Designing a minibinder for a Chloroflexota ACT domain-containing protein

The surface this binder covers is an exposed strand of the target, together with the loop and helix leading into it and a few neighboring side chains. The target is an ACT domain-containing protein from a Chloroflexota bacterium, and the binder has 64 residues. All structures and binding outcomes here come from computation rather than measurement.

Target sequence: MATEFSVWLEDHPGTLADLAEAMAKNAVNILAIHATPCPKQGIVQFITNHPDAAMEALSDIGLDYTTRDVLLLTLTNEPGALARLARSLATAAININALYITMNGQIVLDVSDIHKAQEITMALGIR

Starting binder: RDYTVSLDENGRLHFKRDRYSASLRPPKDKDKPKRRTFRLGNVILHVIFYYEDGKWRFALAIED

A model of the two together, with the target as the first chain:
């Protein structure tokens, strides 16, 4: 399990830089980040190495944020590894809400049934 | 169903339900309450901040 942050940033130059600088100022690494543009306000989702410090930094710069607990998985980087995971989740009727990759190659995964997905990943030998 | 909600000393709202949380600042203008909406998984969180008797207060509704 890891904590995923969501913040809403105005769609103009510098807003992501301001966020990244605030994290760096508080010695918080962004391990994975995903940005979805929107006409007025894009959503930025990210994983950090220090969730509590990130929360304080976000509050200090006056941002609203939400969090969710997500899976953080290490897949073997080989043909079929993602396919086996994705097929197993589909067979269990589990929707994938988000999937992206950390800077060290781990999979960030949010799903409709996180506890059942954990059982499946354990059965597949995925940590 | 089960959740926790509170305001801290700065008027920031802290909400937690299941594996989801929200941390929301009060509006800059104490005289202009504004409804704010956040999606948290399968639910929608509606929050109104208002300032009364020298402190921040809130109204909350959860829509699933």
């Amino acid at each position: 399990m890891a904590t995923e942050f969501s913040v809403w940033l105005e769609d103009h130059p510098g807003t992501l830089a301001d966020l990244a600088e605030a994290m760096a100022k508080n010695a918080v690494n962004i391990l994975a980040i995903h940005a979805t543009p929107c006409p007025k306000q894009g959503i930025v989702q990210f994983i950090t190495n220090h969730p509590d410090a990130a929360m304080e930094a976000l509050s200090d710069i006056g941002l609203d944020y939400t969090t969710r607990d997500v899976l953080l998985l290490t897949l073997t980087n080989e043909p079929g590894a993602l396919a086996r995971l994705a097929r197993s989740l589909a067979t269990a009727a589990i929707n994938i809400n988000a999937l992206y990759i950390t800077m060290n190659g781990q999979i960030v995964l949010d799903v409709s049934d996180i506890h059942k997905a954990q059982e499946i990943t354990m059965a597949l030998g995925i940590r | 169903r089960d959740y926790t909600v509170s305001l801290d000393e700065n008027g920031r709202l802290h909400f937690k339900r299941d594996r989801y949380s929200a941390s929301l600042r009060p509006p800059k203008d104490k005289d202009k309450p504004k409804r704010r909406t956040f999606r948290l998984g399968n639910v929608i969180l509606h929050v109104i901040f208002y300032y009364e008797d020298g402190k921040w207060r809130f109204a909350l509704a959860i829509e699933d």

At the start, binder residues R19, S21 and S23 pair backbone to backbone with target D69, T67 and Y65, while a neighboring binder strand brings R36, F38 and L40 to the interface. Each mutant is built on and compared with the working design, the best so far. Residues belong to the binder unless marked as the target's.

Problem. Does the L24V mutant represent an improvement in binding to the target?

Solution. Yes, a predicted improvement. Leucine at this strand position rests against target D64, which the shorter valine only grazes. F38 also leaves that aspartate, while K34 gains a salt bridge to it. Valine suits strands and may make room for this charge pair. L24V enters the working design.

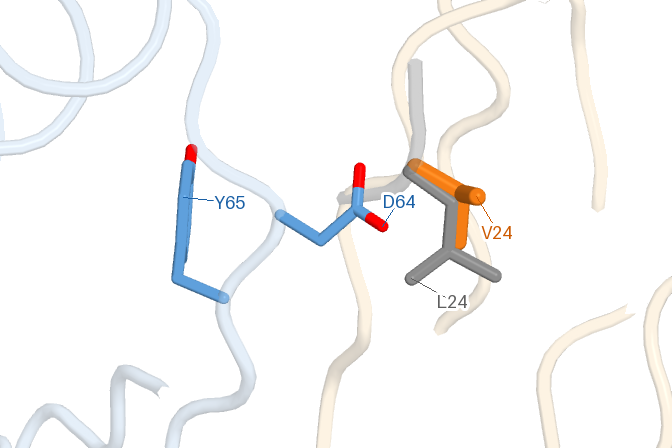
L24V beside target D64 and Y65, with the old side chain gray, the new one orange and target residues blue. The close-ups each come from a single predicted structure, whose polar contacts are dashed; a bond that most other predictions lack is treated as absent in the text.

Problem. Weaker or stronger: the binder with S23R and R25N?

Solution. Neither, by prediction. Both positions keep their contacts, with R23 adding a hydrogen bond to target Y65 and the loop residue N25 adding another to target D64. However, R12 loses its hydrogen bonds to target S59 and L63, so gains and losses may cancel. Neither mutation is kept.

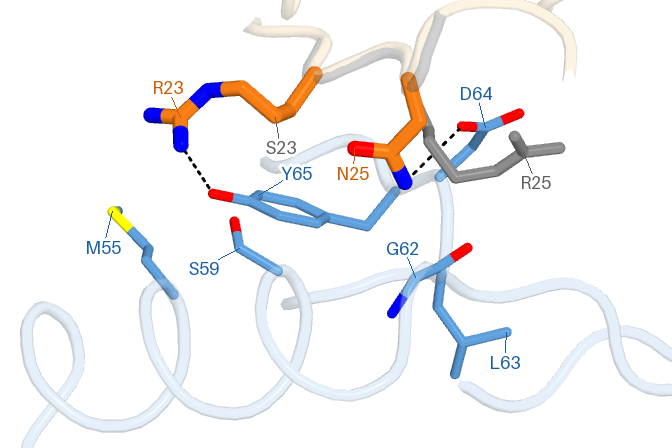
S23R and R25N near target S59, G62, D64 and Y65.

Problem. What happens to binding when the binder carries R19E and R25Y?

Solution. Binding is predicted to deteriorate sharply. From its loop, R19 forms a salt bridge with target D110, hydrogen-bonds to the backbone of target D69 and V111, and lies against target I114. Glutamate keeps the backbone pairing but loses these side-chain interactions and brings negative charge toward aspartates. Y25 also gives up a hydrogen bond to target G62, so both mutations may contribute.

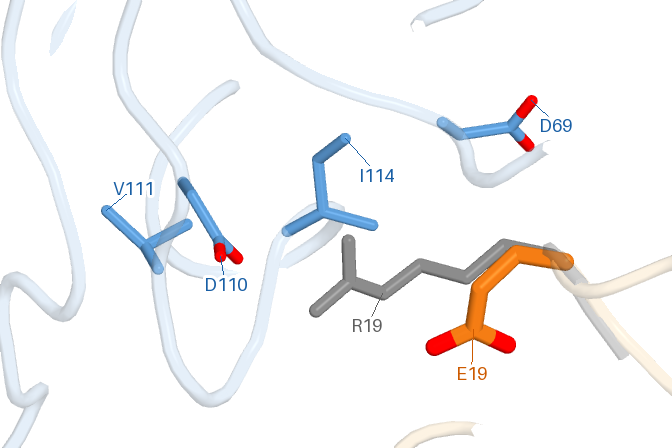
R19E near target D69, D110, V111 and I114.

Problem. Could R12F and S21N give the binder a tighter hold on the target?

Solution. No, the predicted hold is looser. At strand position 12, phenylalanine still touches target S59 but cannot make arginine's hydrogen bonds to that serine and the backbone of target L63. N21 preserves the bonds to target T67, which makes position 12 the likelier cause.

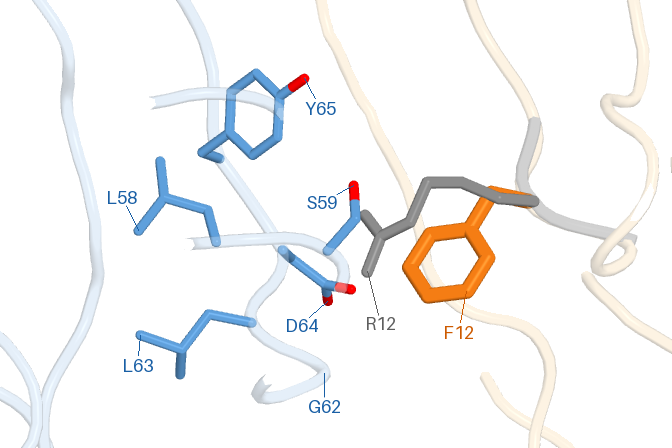
R12F near target L58, S59 and L63.

Problem. Do S21T and A22V strengthen binding to the target?

Solution. No, computed binding gets weaker. On the pairing strand, T21 adds a hydrogen bond to the backbone of target T67, and V22 presses on target T66, which alanine hardly reaches. V24 now meets target D64, but K34 loses its salt bridge there and L40 leaves target T66. The added bulk may displace useful neighbors.

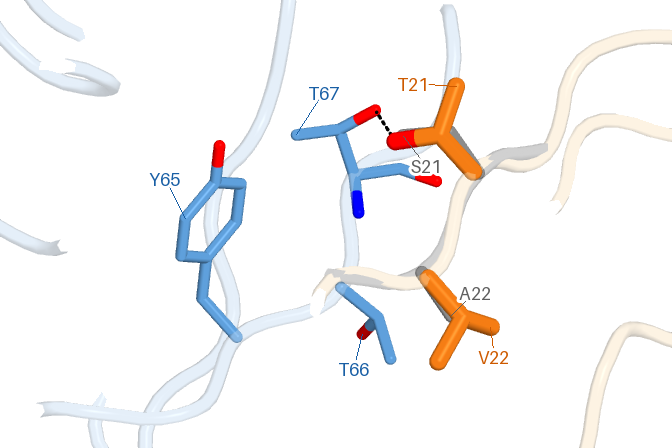
S21T and A22V opposite target Y65, T66 and T67.

Problem. Is the R19G mutant an improvement in binding?

Solution. No, a large predicted regression. Glycine retains the backbone pairing with target D69 but has no side chain to reach target D110, V111 or I114. The K34 salt bridge and the R12 hydrogen bond to target S59 also disappear. This lone mutation suggests that backbone pairing is not enough here, though glycine's flexibility may add to the cost.

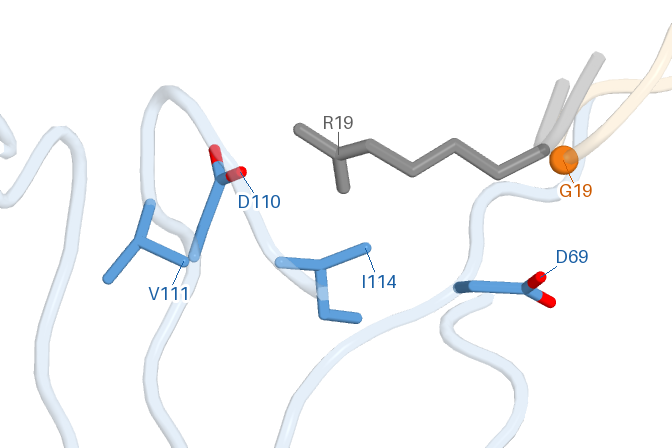
R19G near target D69, D110, V111 and I114.

Problem. Weaker or stronger: the binder with R19G and A22V?

Solution. Much weaker, in the prediction. The losses seen with R19G alone recur. V22 and V24 settle against target T66 and D64 respectively, while L40 again leaves the threonine. This extra packing apparently cannot replace the arginine.

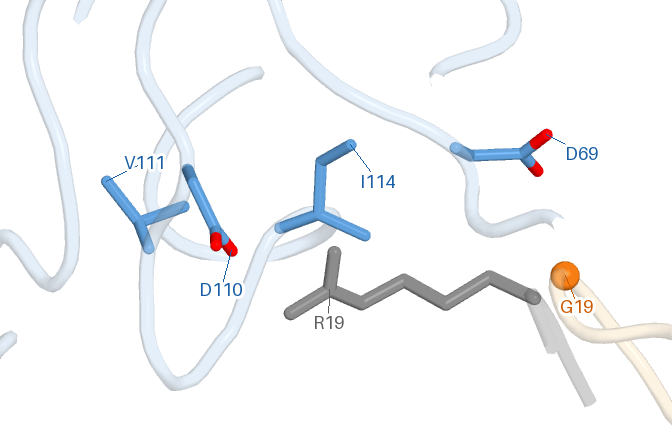
R19G in the double mutant, with target D69, D110, V111 and I114.

Problem. What happens to binding when the binder carries S23D?

Solution. Binding is expected to deteriorate. Aspartate keeps serine's contacts with target Y65 and even adds a hydrogen bond, but R12 loses its bond to the backbone of target L63. That loss, or the cost of a negative charge near an acidic surface, may outweigh the gain.

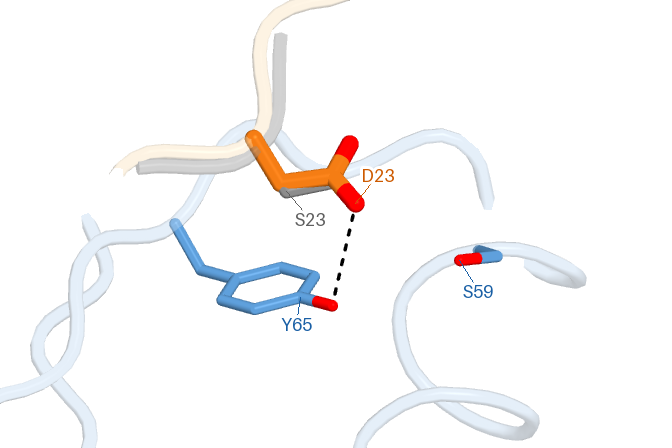
S23D beside target S59 and Y65.

Problem. Could R19E and Y20H give the binder a tighter hold?

Solution. No, the modelled hold is far looser. Y20 leans on target R68, and histidine extends this with packing and hydrogen bonds to target T67 and D69. But E19 loses arginine's contacts, backbone pairing included, and sits near the like charge of target D69. R12 and S21 also lose hydrogen bonds, and K34 its salt bridge. Repulsion plausibly unsettles the wider interface.

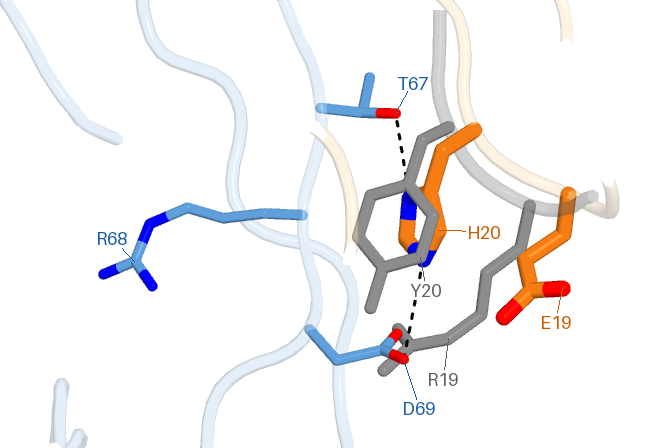
R19E and Y20H near target T67, R68 and D69, with the old binder laid onto the new pose.

Problem. Do R12K and F38Y strengthen binding to the target?

Solution. No, predicted binding gets much weaker. Lysine keeps a hydrogen bond to target S59 but loses the packing there and the bond to target L63, suggesting that charge alone cannot replace arginine's broad tip. Y38 contacts target W8 and T66 as phenylalanine does, yet R36 loses its salt bridge to target D64. Either conservative-looking mutation could be responsible.

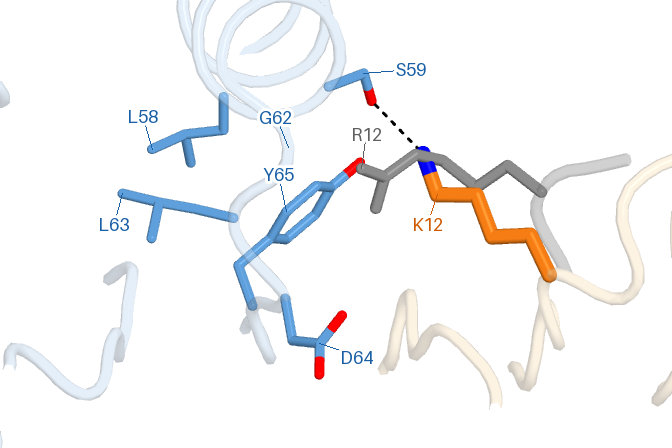
R12K near target S59, L63 and D64.

Problem. Does the A22L mutant represent an improvement in binding?

Solution. No, a predicted regression. Leucine reaches target T66 more fully than alanine, but F38 loses its contact there. The K34 salt bridge and the R12 hydrogen bond to target S59 go too. As with valine, a larger residue seems to compete with its neighbors.

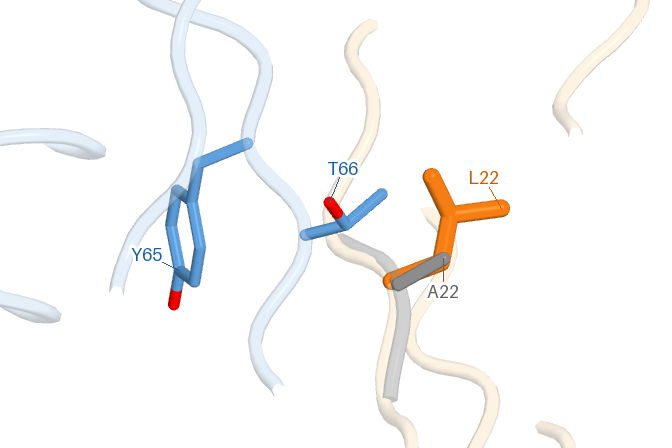
A22L opposite target Y65 and T66.

Problem. Weaker or stronger: the binder with R19W and S21P?

Solution. Far weaker, as computed. The mutant cannot be placed reliably on the target, so its contacts are unknown. On chemical grounds, tryptophan cannot form the salt bridge to target D110, and proline lacks the backbone NH used in strand pairing, here opposite target T67.

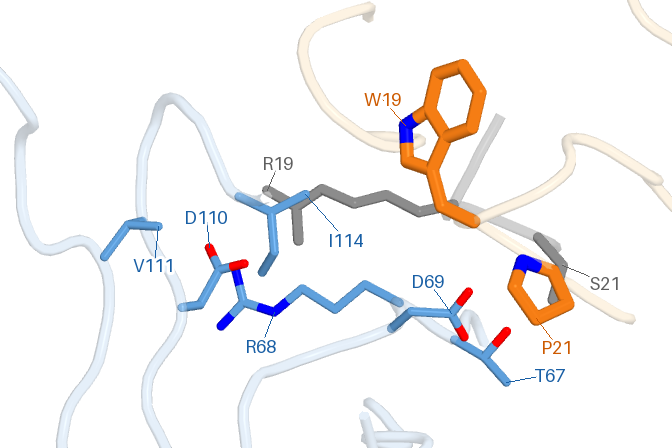
R19W and S21P laid onto the earlier design's pose, near target T67, D69, D110 and I114.

Problem. What happens to binding when the binder carries N10R and K34R?

Solution. Binding is predicted to improve. The loop residue N10 has no lasting contact with the target, whereas arginine reaches its helix, forming salt bridges with target E56 and D60 and resting on target S59. On its strand, R34 preserves lysine's salt bridge to target D64. The new helix contacts are the likelier explanation, although neither mutation is tested alone. Both join L24V in the working design.

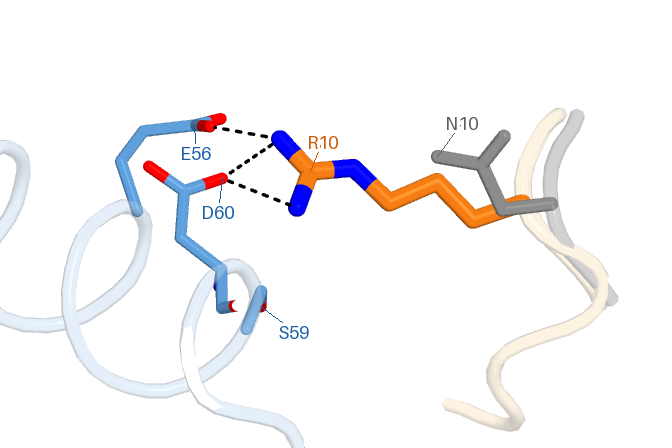
N10R beside target E56, S59 and D60.

Problem. Could A22R and R25L give the binder a tighter hold?

Solution. No, a far looser hold is predicted. No trustworthy arrangement of the complex emerges, so contacts cannot explain the result. Arginine may crowd the space alanine occupies near target T66, and leucine may be a poor match for the polar loop around target G62 and D64, where R25 lies.

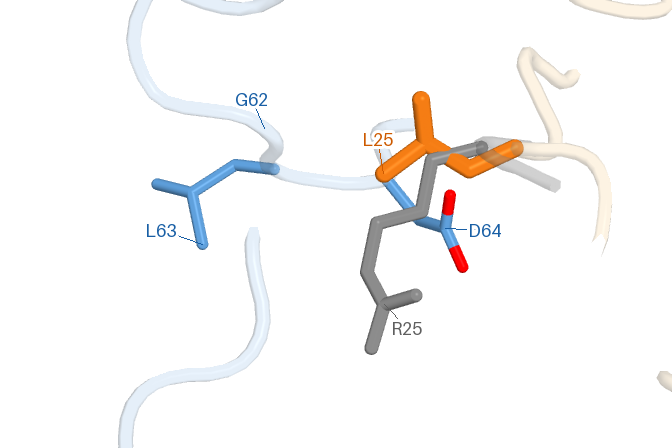
R25L near target G62, L63 and D64.

Problem. Does R36F strengthen binding to the target?

Solution. No, modelled binding gets much weaker. R36 lies against target D64 and forms a salt bridge with it. Phenylalanine scarcely reaches the aspartate, and R34 loses its bridge as well. Leaving this acid without its positive partners probably accounts for the drop.

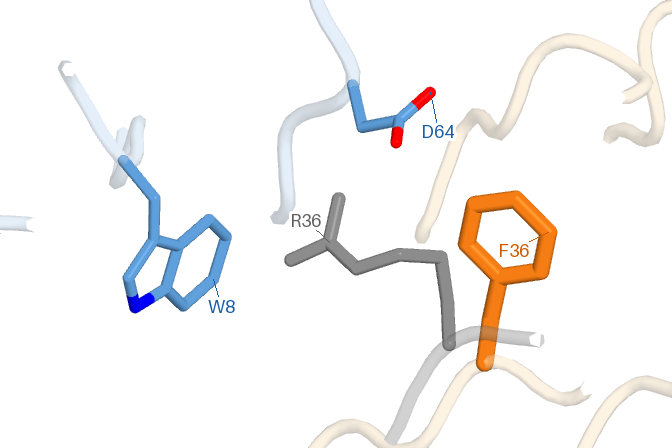
R36F near target W8 and D64.

Problem. Is the mutant with R19L and S21F an improvement in binding?

Solution. No, a computed regression. Leucine still pairs with and touches target D69 but loses target D110, V111 and I114. F21 trades serine's side-chain hydrogen bond for packing against target Y65 and T67. That packing may explain why the predicted setback is milder than in other mutants lacking R19, though the working design also differs.

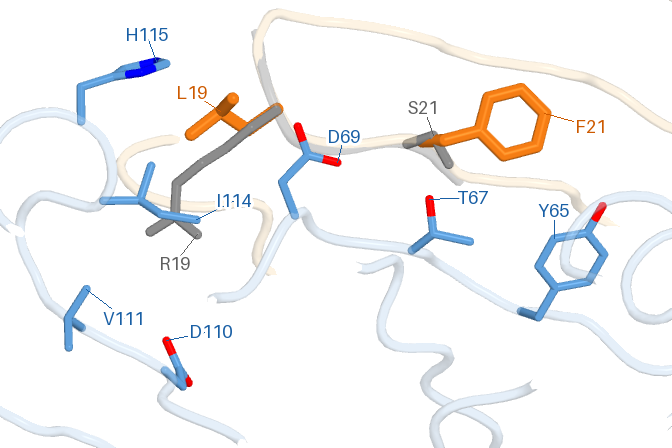
R19L and S21F near target Y65, T67, D69, D110 and I114.

Problem. Weaker or stronger: the binder with R12D?

Solution. Weaker, by prediction. The short aspartate only brushes target S59 and loses arginine's hydrogen bonds to target S59 and L63. Lost reach is a plausible cause, perhaps compounded by negative charge near the acidic helix.

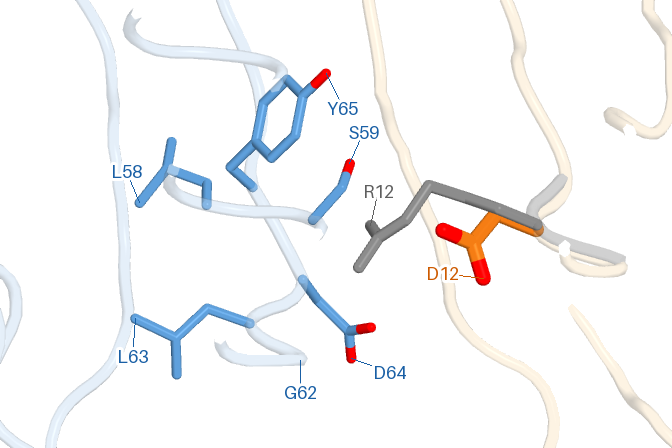
R12D near target S59, L63 and D64.

Problem. What happens to binding when the binder carries S23R and F38Y?

Solution. Binding is expected to deteriorate greatly. R23 gains a hydrogen bond to target S59, and Y38 gains packing and a hydrogen bond at target D64. Meanwhile R10 loses its salt bridges to target E56 and D60, and R12 no longer rests on target S59. R23 may crowd these arginines, but F38Y also appears in an earlier large setback, so the cause remains unresolved.

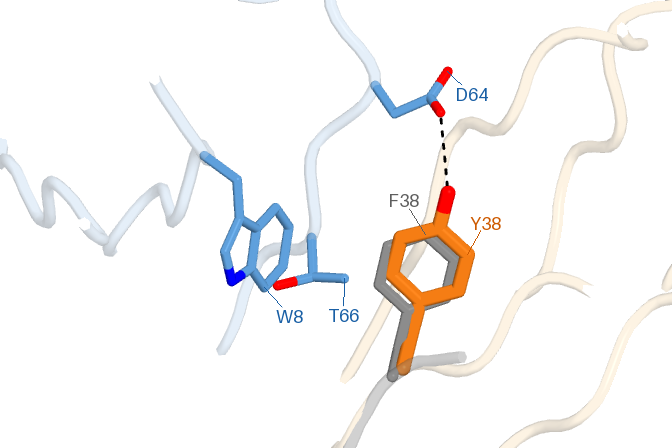
F38Y near target W8, D64 and T66.

Problem. Could R12T give the binder a tighter hold?

Solution. No, the predicted hold is looser. Threonine makes no consistent contact where arginine engages target S59 and L63. Since this neutral residue also falls short, lost contacts could explain the R12D result even without repulsion.

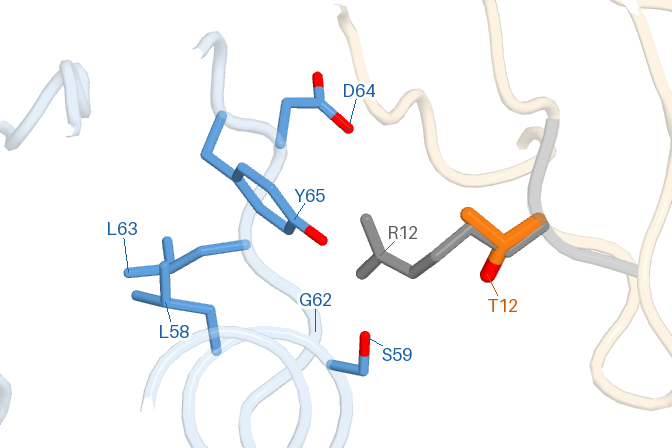
R12T near target L58, S59 and L63.

The best design overall carries N10R, L24V and K34R. It is predicted to bind far better than the starting binder, and its interface is modelled with confidence.

Final binder: RDYTVSLDERGRLHFKRDRYSASVRPPKDKDKPRRRTFRLGNVILHVIFYYEDGKWRFALAIED

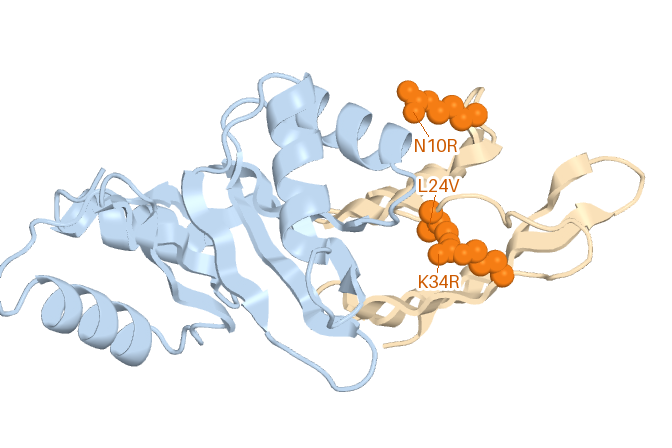
The final complex, with the target pale blue, the binder pale orange and the side chains changed by N10R, L24V and K34R as orange spheres.

The predictions favor a binder that pairs its backbone with the target's exposed strand through positions 19, 21 and 23, then meets the surrounding acids with long, positive side chains. Arginine is favored at 19 for target D110 and the nearby backbone, at 36 for target D64, and at 12 for hydrogen bonds to target S59 and L63. Arginines at 10 and 34, favored as a pair, engage the target's acidic helix and target D64 respectively.

Along the pairing strand, the favored side chains are mostly small: serine at 21 and 23, alanine at 22 and valine at 24. Y20 covers target R68, and the nonpolar F38 and L40 together cover target W8 and T66. The predictions argue against acidic residues at 12, 19 or 23, bulk at 22, phenylalanine at 36 and, on evidence from double mutants only, proline at 21 or tyrosine at 38. They also discourage adding contacts at the expense of existing salt bridges.